Nanobody substitutions against an actinomycete antibiotic biosynthesis monooxygenase

The site on this antibiotic biosynthesis monooxygenase from Actinomycetes is largely a helical surface of alanine, glycine and threonine, bordered by strands. Such small residues offer little to grip and few charges to pair with, so a binder has to find enough close contact on low relief. All structures and outcomes here are computational predictions, and none has been measured in an assay.

Target sequence: MTFIQIVEMRSRNIDELRALYERWEQATEGTATLRRSILTQNRNDPHQVTIIAFFDSYEAAMQNSRLPETTALAGKAAALAEGPLAFHDLDVLDEHPGTTRVSP

Starting nanobody: QVQLQESGGGLVQAGGSLRLSCAASGSTSSLNFMGWYRQAPGKQRELVAVIFGSESAYADSVKGRFTISRDNAKNTVYLQMDSLRPEDTAVYYCNAGISALSRDQYWGQGTQVTVSS

Folding the sequences together gives this model.
């Protein structure tokens, strides 16, 4: 069952967050269970950052969260934040493809 | 199964120094990180410093003034706080954990630090 973790934070240090993720990705090549990660910035509040992380299951996400490199990432990300991080752990119930017309 | 005990808080004049200690007991061999948060009255709890392996990270507001260190033989983490300011006044909480998950983390009861002008 697909699992999503959403992390919300405020940060003035988005370029440093990007660099942090890149170092994490290199350090976890071959061991990470993360399928996809999306880093976003709120259009109307540019210091509001939302990260959407995709895993094949809750268990895969727990395996990833216990990697030493992921624990380090969490600590470094918290240091780049203003205020607390908020976490949302979500089981995907349904996924529906869009109906957008595909142009040739 | 991990208990954290803070010590070293108190009253200090601005520009002074304090050293906080946090001793971990219980099943400490699985801990991946230890660190410090603080909470001032009417404010949200915020990260101060964290140590994991040989690396550490600091909130911008304390960089250059605070130093986190760990004594693995004693399962103890320290926060050396120099050049203290009135805005550093808060309850300081020790935090340690196995992972980023809240259920895998442990918290101390807090120690008050008060910086007078």
């Amino acid at each position: 069952m697909t699992f999503i973790q959403i992390v919300e934070m405020r940060s003035r240090n988005i370029d440093e967050l990007r660099a942090l993720y890149e170092r994490w990705e290199q350090a976890t090549e071959g061991t990470a269970t993360l399928r996809r990660s999306i880093l976003t910035q709120n259009r109307n509040d540019p210091h509001q950052v939302t990260i959407i992380a995709f895993f094949d299951s809750y268990e895969a996400a727990m395996q990833n969260s216990r990697l030493p490199e992921t624990t380090a990432l969490a600590g470094k990300a918290a240091a780049l934040a203003e205020g607390p991080l908020a976490f949302h752990d979500l089981d995907v119930l349904d996924e529906h493809p869009g109906t957008t017309r595909v142009s040739p | 199964q991990v208990q954290l005990q803070e010590s070293g808080g108190g009253l200090v004049q601005a520009g002074g120094s304090l050293r906080l200690s946090c001793a971990a007991s219980g099943s400490t061999s699985s801990l991946n990180f230890m660190g410090w948060y603080r909470q001032a009255p009417g404010k949200q709890r915020e990260l101060v410093a964290v140590i994991f392996g040989s690396e550490s990270a600091y909130a911008d507001s304390v960089k250059g003034r605070f130093t986190i260190s760990r004594d693995n033989a004693k399962n103890t983490v320290y926060l050396q706080m120099d050049s203290l300011r009135p805005e550093d006044t808060a309850v300081y909480y020790c935090n340690a954990g196995i992972s980023a998950l809240s259920r895998d983390q442990y918290w101390g009861q807090g120690t008050q630090v008060t910086v007078s002008s």

Numbering is sequential along each chain, with no antibody scheme. Initially, the binder's Phe33 (CDR1), Leu47 (framework), and Val50, Phe52, Glu55 and Ala57 (CDR2) cover the target helix from Thr71 to Ala79, while CDR3 reaches target Tyr58, Met62, Ser65 and Arg66. Each design is made from, and compared with, the best so far, called the parent sequence. Substitutions are always in the binder.

Design 1. Y58V/A100D/R103N ranks worse than the parent sequence. In the parent, binder Tyr58 (CDR2) grazes target Ala79, and in CDR3 Ala100 lies loosely by target Ser65 and Ala74 while Arg103 hydrogen bonds to the target's own Tyr58. The variant cannot be placed reliably. A carboxylate in a partly enclosed spot could be costly, but no single substitution can be blamed.

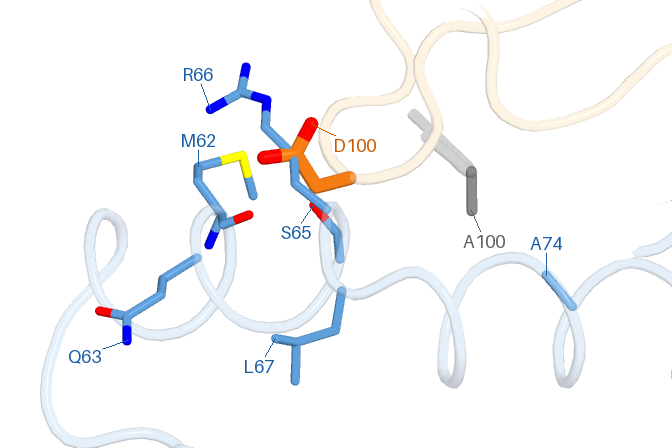
A100D laid onto the parent's pose near target Ser65, Arg66 and Ala74, with the old side chain gray, the new one orange and target residues blue. These views use one predicted model apiece and draw its polar contacts as dashes; some don't hold up in repeat predictions, and the text doesn't count them.

Design 2. F52L is predicted to be deleterious. The CDR2 phenyl ring lies across target Ala72, Gly75 and Lys76, and with leucine the complex becomes uncertain. Glycine leaves the helix backbone exposed, and a flat ring probably covers it better than a branched side chain does.

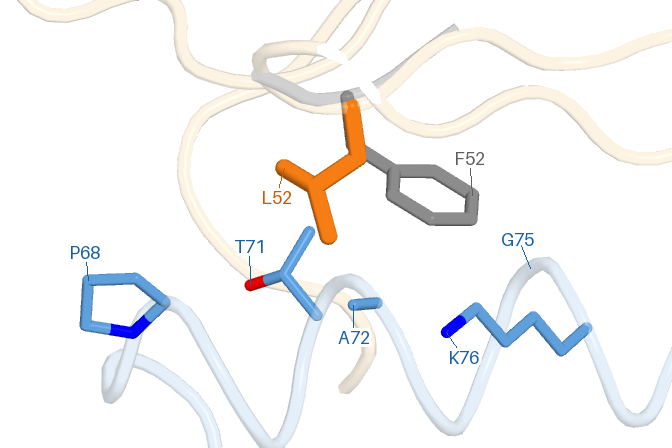
F52L laid onto the parent's pose beside target Ala72, Gly75 and Lys76.

Design 3. V50S/I98T/D104V scores below the parent. Binder Val50 had rested on target Gly75, while in CDR3 Ile98 only brushed target Thr71 and Asp104 had no stable partner. No dependable binding mode emerges. Losing nonpolar cover over the glycine is a plausible cause, though the three changes are not separated.

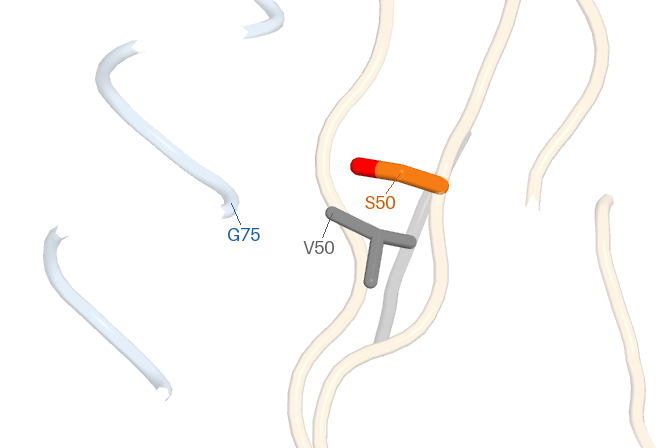
V50S beside target Gly75.

Design 4. R103P is predicted to be neutral. Proline gives up the hydrogen bond to target Tyr58 and instead nestles against that residue, Phe3 and Met62. Binder Ile98 gains contact with target Met62, Ser65 and Arg66, while binder Ala57 leaves Lys76 and binder Leu101 leaves Met62. The trade appears even, and the parent stays.

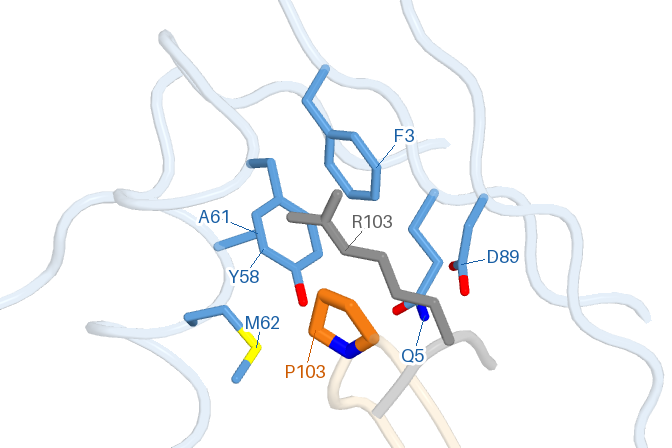
R103P near target Phe3, Tyr58 and Met62, with the old binder laid onto the new pose.

Design 5. F52Q ranks worse. Replacing the ring over target Ala72, Gly75 and Lys76 with a flexible amide leaves the binder without a trustworthy placement. With leucine also falling short, this suggests that the patch needs aromatic breadth as well as nonpolar character.

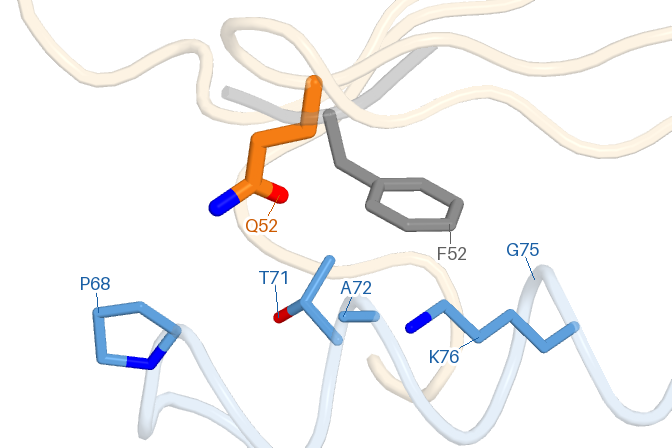
F52Q laid onto the parent's pose at target Ala72, Gly75 and Lys76.

Design 6. N32G/S99D/L101V scores level with the parent. In CDR3, Asp99 keeps serine's contacts with target Ser65 and Arg66 and adds a hydrogen bond to Ser65, while position 101 moves from target Met62 to Phe87. Binder Arg103 gains a salt bridge to target Asp89, and Gly32 in CDR1 remains peripheral. The new polar bonds may only repay the cost of shedding water, and the set is not kept.

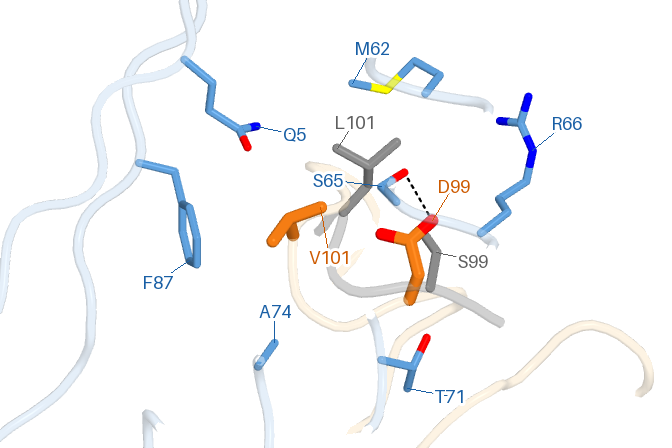
L101V and S99D among target Met62, Ser65, Arg66 and Phe87.

Design 7. Y58H leaves the ranking about the same. Binder Tyr58 only skims target Ala79, and histidine makes no lasting contact. Binder Ala57 also slips off target Lys76, apparently at little cost.

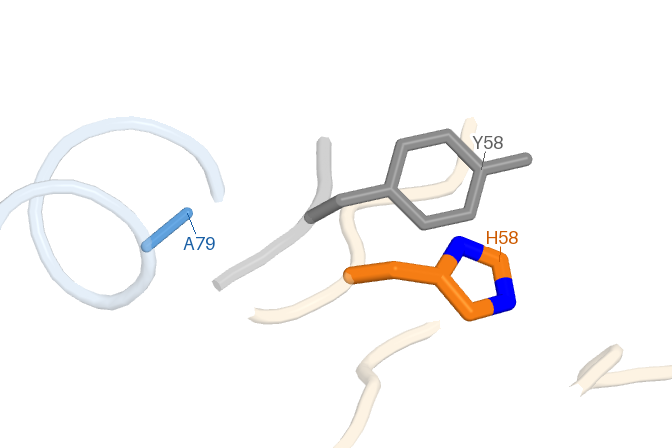
Y58H near target Ala79.

Design 8. Y58T is predicted to be neutral. Threonine loses the faint contact with target Ala79, the binder settles somewhat differently, and its Ala57 again leaves target Lys76. A ring seems unnecessary at this edge of the interface.

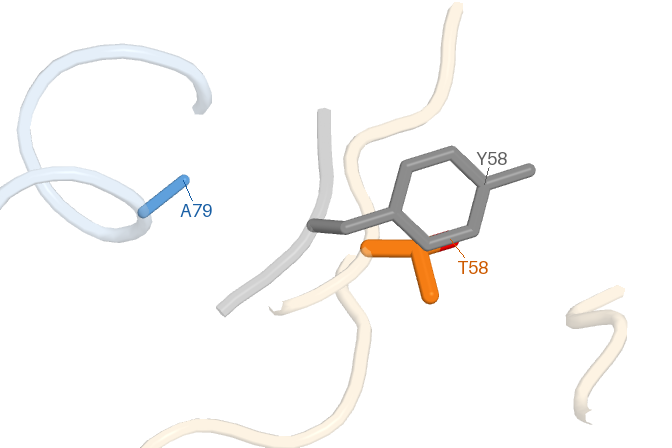
Y58T near target Ala79.

Design 9. F33Y/F52L/D104L scores below the parent. It adds a hydroxyl to the ring on target Thr71, removes the ring over Gly75, and replaces an aspartate with no regular target partner. The resulting complex is uncertain. F52L was deleterious alone and could account for this, so little is learned about the other two.

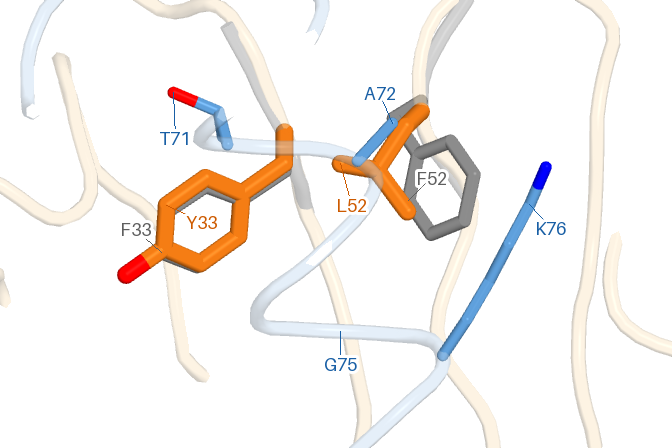
F52L and F33Y laid onto the parent's pose along target Thr71, Ala72, Gly75 and Lys76.

Design 10. N32Y/F52W/S99T ranks alongside the parent. Trp52 covers the same target residues as phenylalanine and extends to Thr71, which binder Tyr32 now also contacts firmly. Thr99 holds target Ser65 but loses Arg66. Binder Arg103 reaches target Asp89, and binder Ala57 leaves Lys76. The result fits an aromatic preference at position 52, but the added bulk brings no net gain and is not kept.

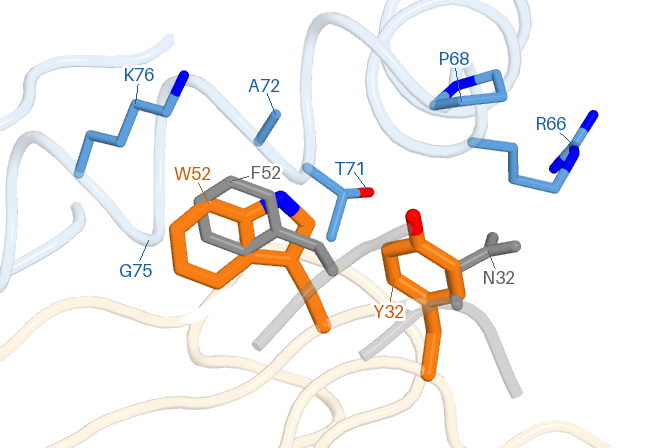
F52W and N32Y by target Arg66, Thr71, Ala72, Gly75 and Lys76.

Design 11. A59Q scores about the same as the parent. Alanine and glutamine at this CDR2 position both just brush target Ala79, so the longer polar side chain finds no new partner.

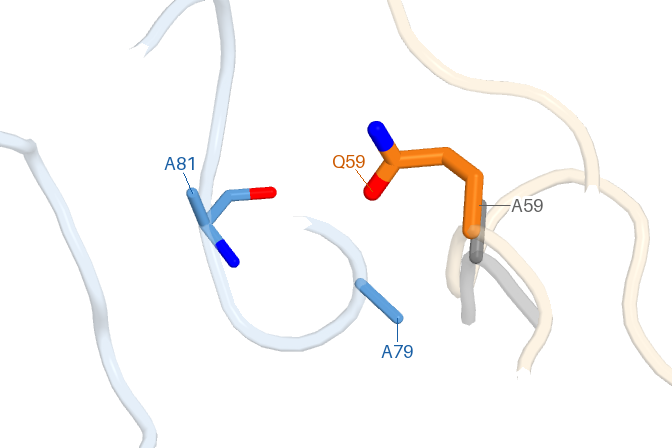
A59Q near target Ala79 and Ala81.

Design 12. E55Q is predicted to be neutral. Removing the charge breaks the salt bridge to target Lys76, leaving glutamine in light contact with Ala72 and Lys76, and binder Ala57 loses the lysine too. Exposed ion pairs compete with water, which may be why this one is dispensable.

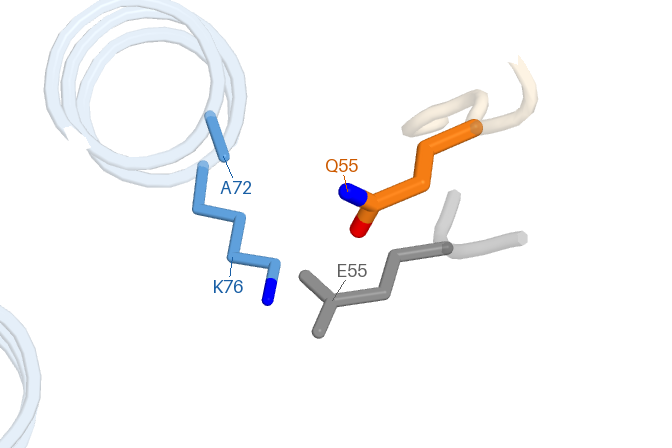
E55Q beside target Ala72 and Lys76.

Design 13. S99H ranks far better and becomes the parent sequence. Serine lay against target Ser65 and Arg66, whereas histidine hydrogen bonds to Ser65 and reaches Thr71 and Ala74. The binder repositions: its Ile98 meets target Ser65, its Leu101 leaves Met62 and gains Ala74 and Ala78, and its Ala57 leaves Lys76. Asp99 made a Ser65 hydrogen bond in design 6 without a net gain, so the benefit probably also involves the ring's size and the reseating of CDR3.

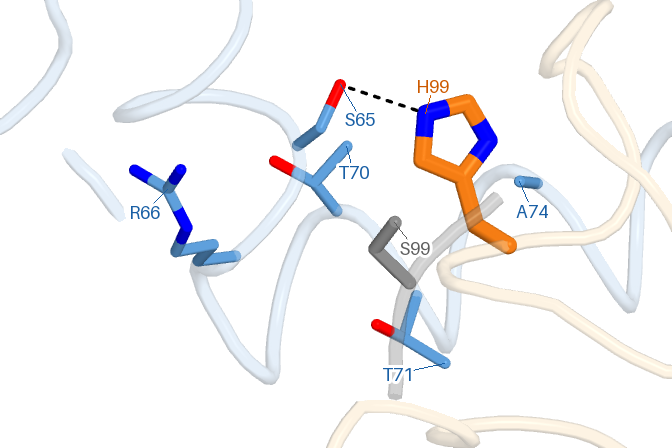
S99H among target Ser65, Arg66, Thr71 and Ala74.

Design 14. N32A/L101F/R103N scores above the parent, and all three substitutions carry forward. Leu101 contacted target Val7, Ala74, Ala78 and Leu85. Phe101 instead sits among Thr70, Leu73, Ala74 and Phe87, with a backbone hydrogen bond to Gln5. Arg103 lay against target Phe87 and Asp89, while Asn103 stays on Phe87 and hydrogen bonds to its backbone. Ala32 remains marginal. Binder Ala100 gains a backbone-to-backbone hydrogen bond with target Ser65, His99 exchanges target Thr71 and Ala74 for Met62, Ile98 loosens from Ser65, and Ala57 regains Lys76. A better fit between helix and strand is a likely explanation, but the credit belongs to the set, and R103N was also part of the lower-ranking design 1.

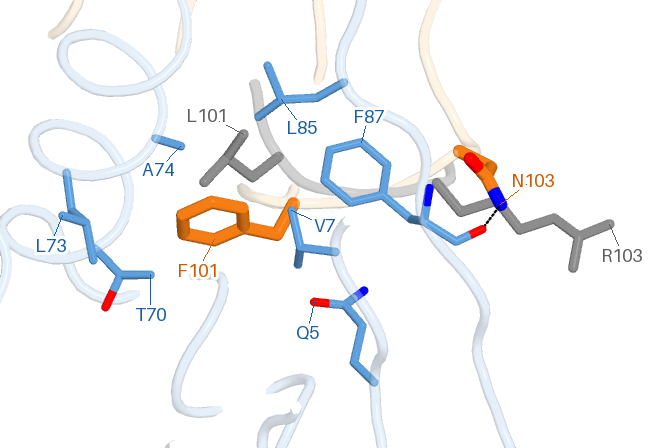
L101F and R103N among target Gln5, Thr70, Leu73, Ala74 and Phe87.

Design 15. Y58D is predicted to be neutral. Aspartate, like the tyrosine it replaces, only grazes target Ala79. This binder position tolerates even a charge, presumably because it stays in solvent.

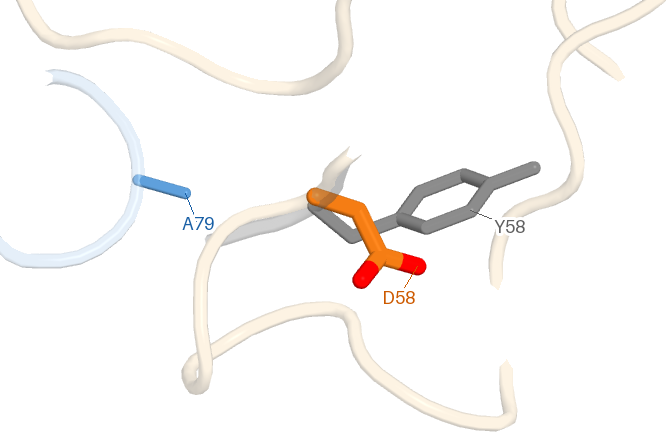
Y58D near target Ala79.

Design 16. F33W ranks level with the parent. Both rings lean on target Thr71, and the larger indole reaches nothing new, so phenylalanine stays.

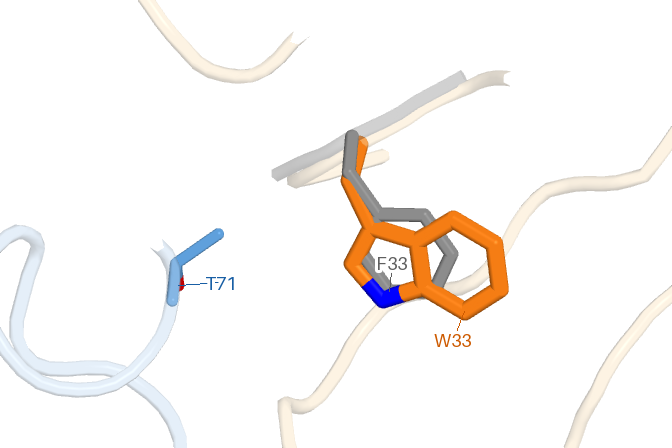
F33W beside target Thr71.

Design 17. V50F/F52I/I98E scores far below the parent. Phe50 adds target Ala72 to valine's Gly75 contact, but Ile52 keeps only Thr71 and Ala72, picking up Pro68 and giving up Gly75 and Lys76. Glu98 loses isoleucine's light contact with target Ser65 and Arg66. Binder Ala100 gains target Thr71, and Ala57 loses Lys76. The drop agrees with the other non-aromatic replacements at position 52, although bulk at 50 or charge at 98 may contribute.

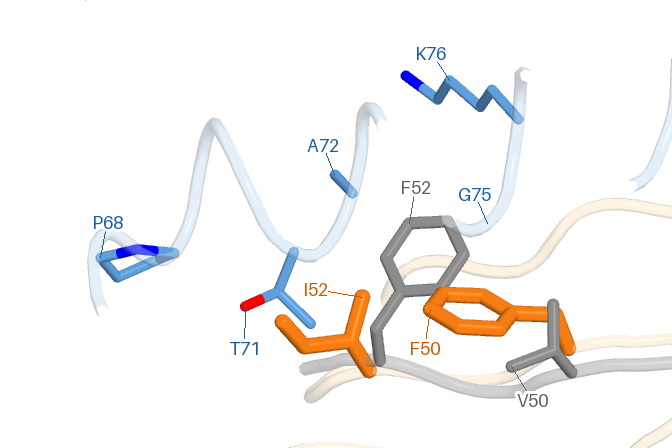
F52I and V50F along target Pro68, Thr71, Ala72, Gly75 and Lys76.

Design 18. A59P is predicted to be beneficial and is kept. Proline, like alanine, makes only glancing contact with target Ala79, so the contacts do not explain the gain. It may stiffen the backbone at the end of CDR2.

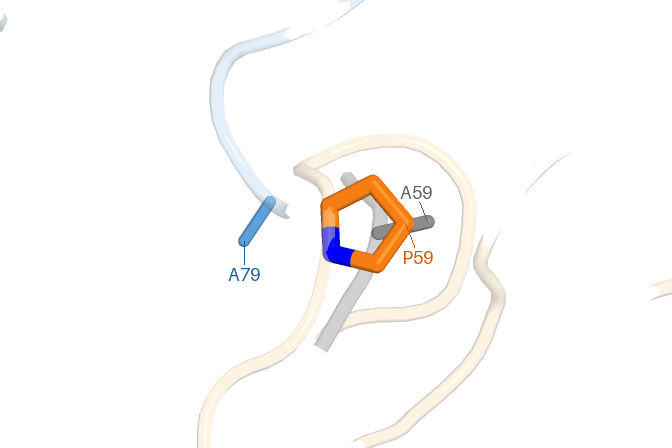
A59P near target Ala79.

Design 18 is the best overall, carrying N32A/A59P/S99H/L101F/R103N. It ranks far better than the start, and its interface is predicted with confidence.

Final nanobody: QVQLQESGGGLVQAGGSLRLSCAASGSTSSLAFMGWYRQAPGKQRELVAVIFGSESAYPDSVKGRFTISRDNAKNTVYLQMDSLRPEDTAVYYCNAGIHAFSNDQYWGQGTQVTVSS

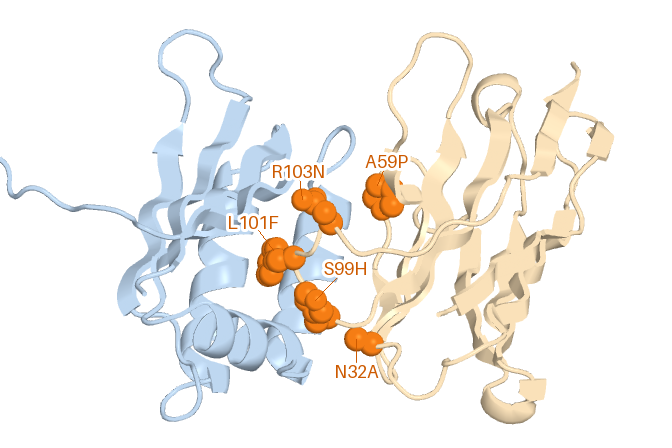
The whole final complex, with the target pale blue, the binder pale orange and side chains that differ from the start as orange spheres.

Against this target, the predictions favor an aromatic ring at binder position 52, spread over target Thr71, Ala72, Gly75 and Lys76. Phenylalanine serves, and tryptophan is tolerated in combination. Binder Phe33, Leu47 and Val50 complete the nonpolar cover of that helix, though their individual importance is untested.

In CDR3, they favor histidine at 99, a ring able to hydrogen bond to target Ser65 and the source of the largest single-step gain. As a set with Ala32, they also favor Phe101 between the target's helix and Phe87, and the short amide of Asn103 bonding to the Phe87 backbone, with binder Ala100 pairing its backbone with target Ser65. Proline is preferred at binder position 59, while position 58 is permissive and the charge at 55 is optional.

The clearest thing to avoid is a non-aromatic residue at binder position 52. Serine or phenylalanine at 50, threonine or glutamate at 98, and aspartate at 100 are suspect, but appear only in combinations. Extra bulk at 33 or a longer polar side chain at 59 brings no predicted benefit.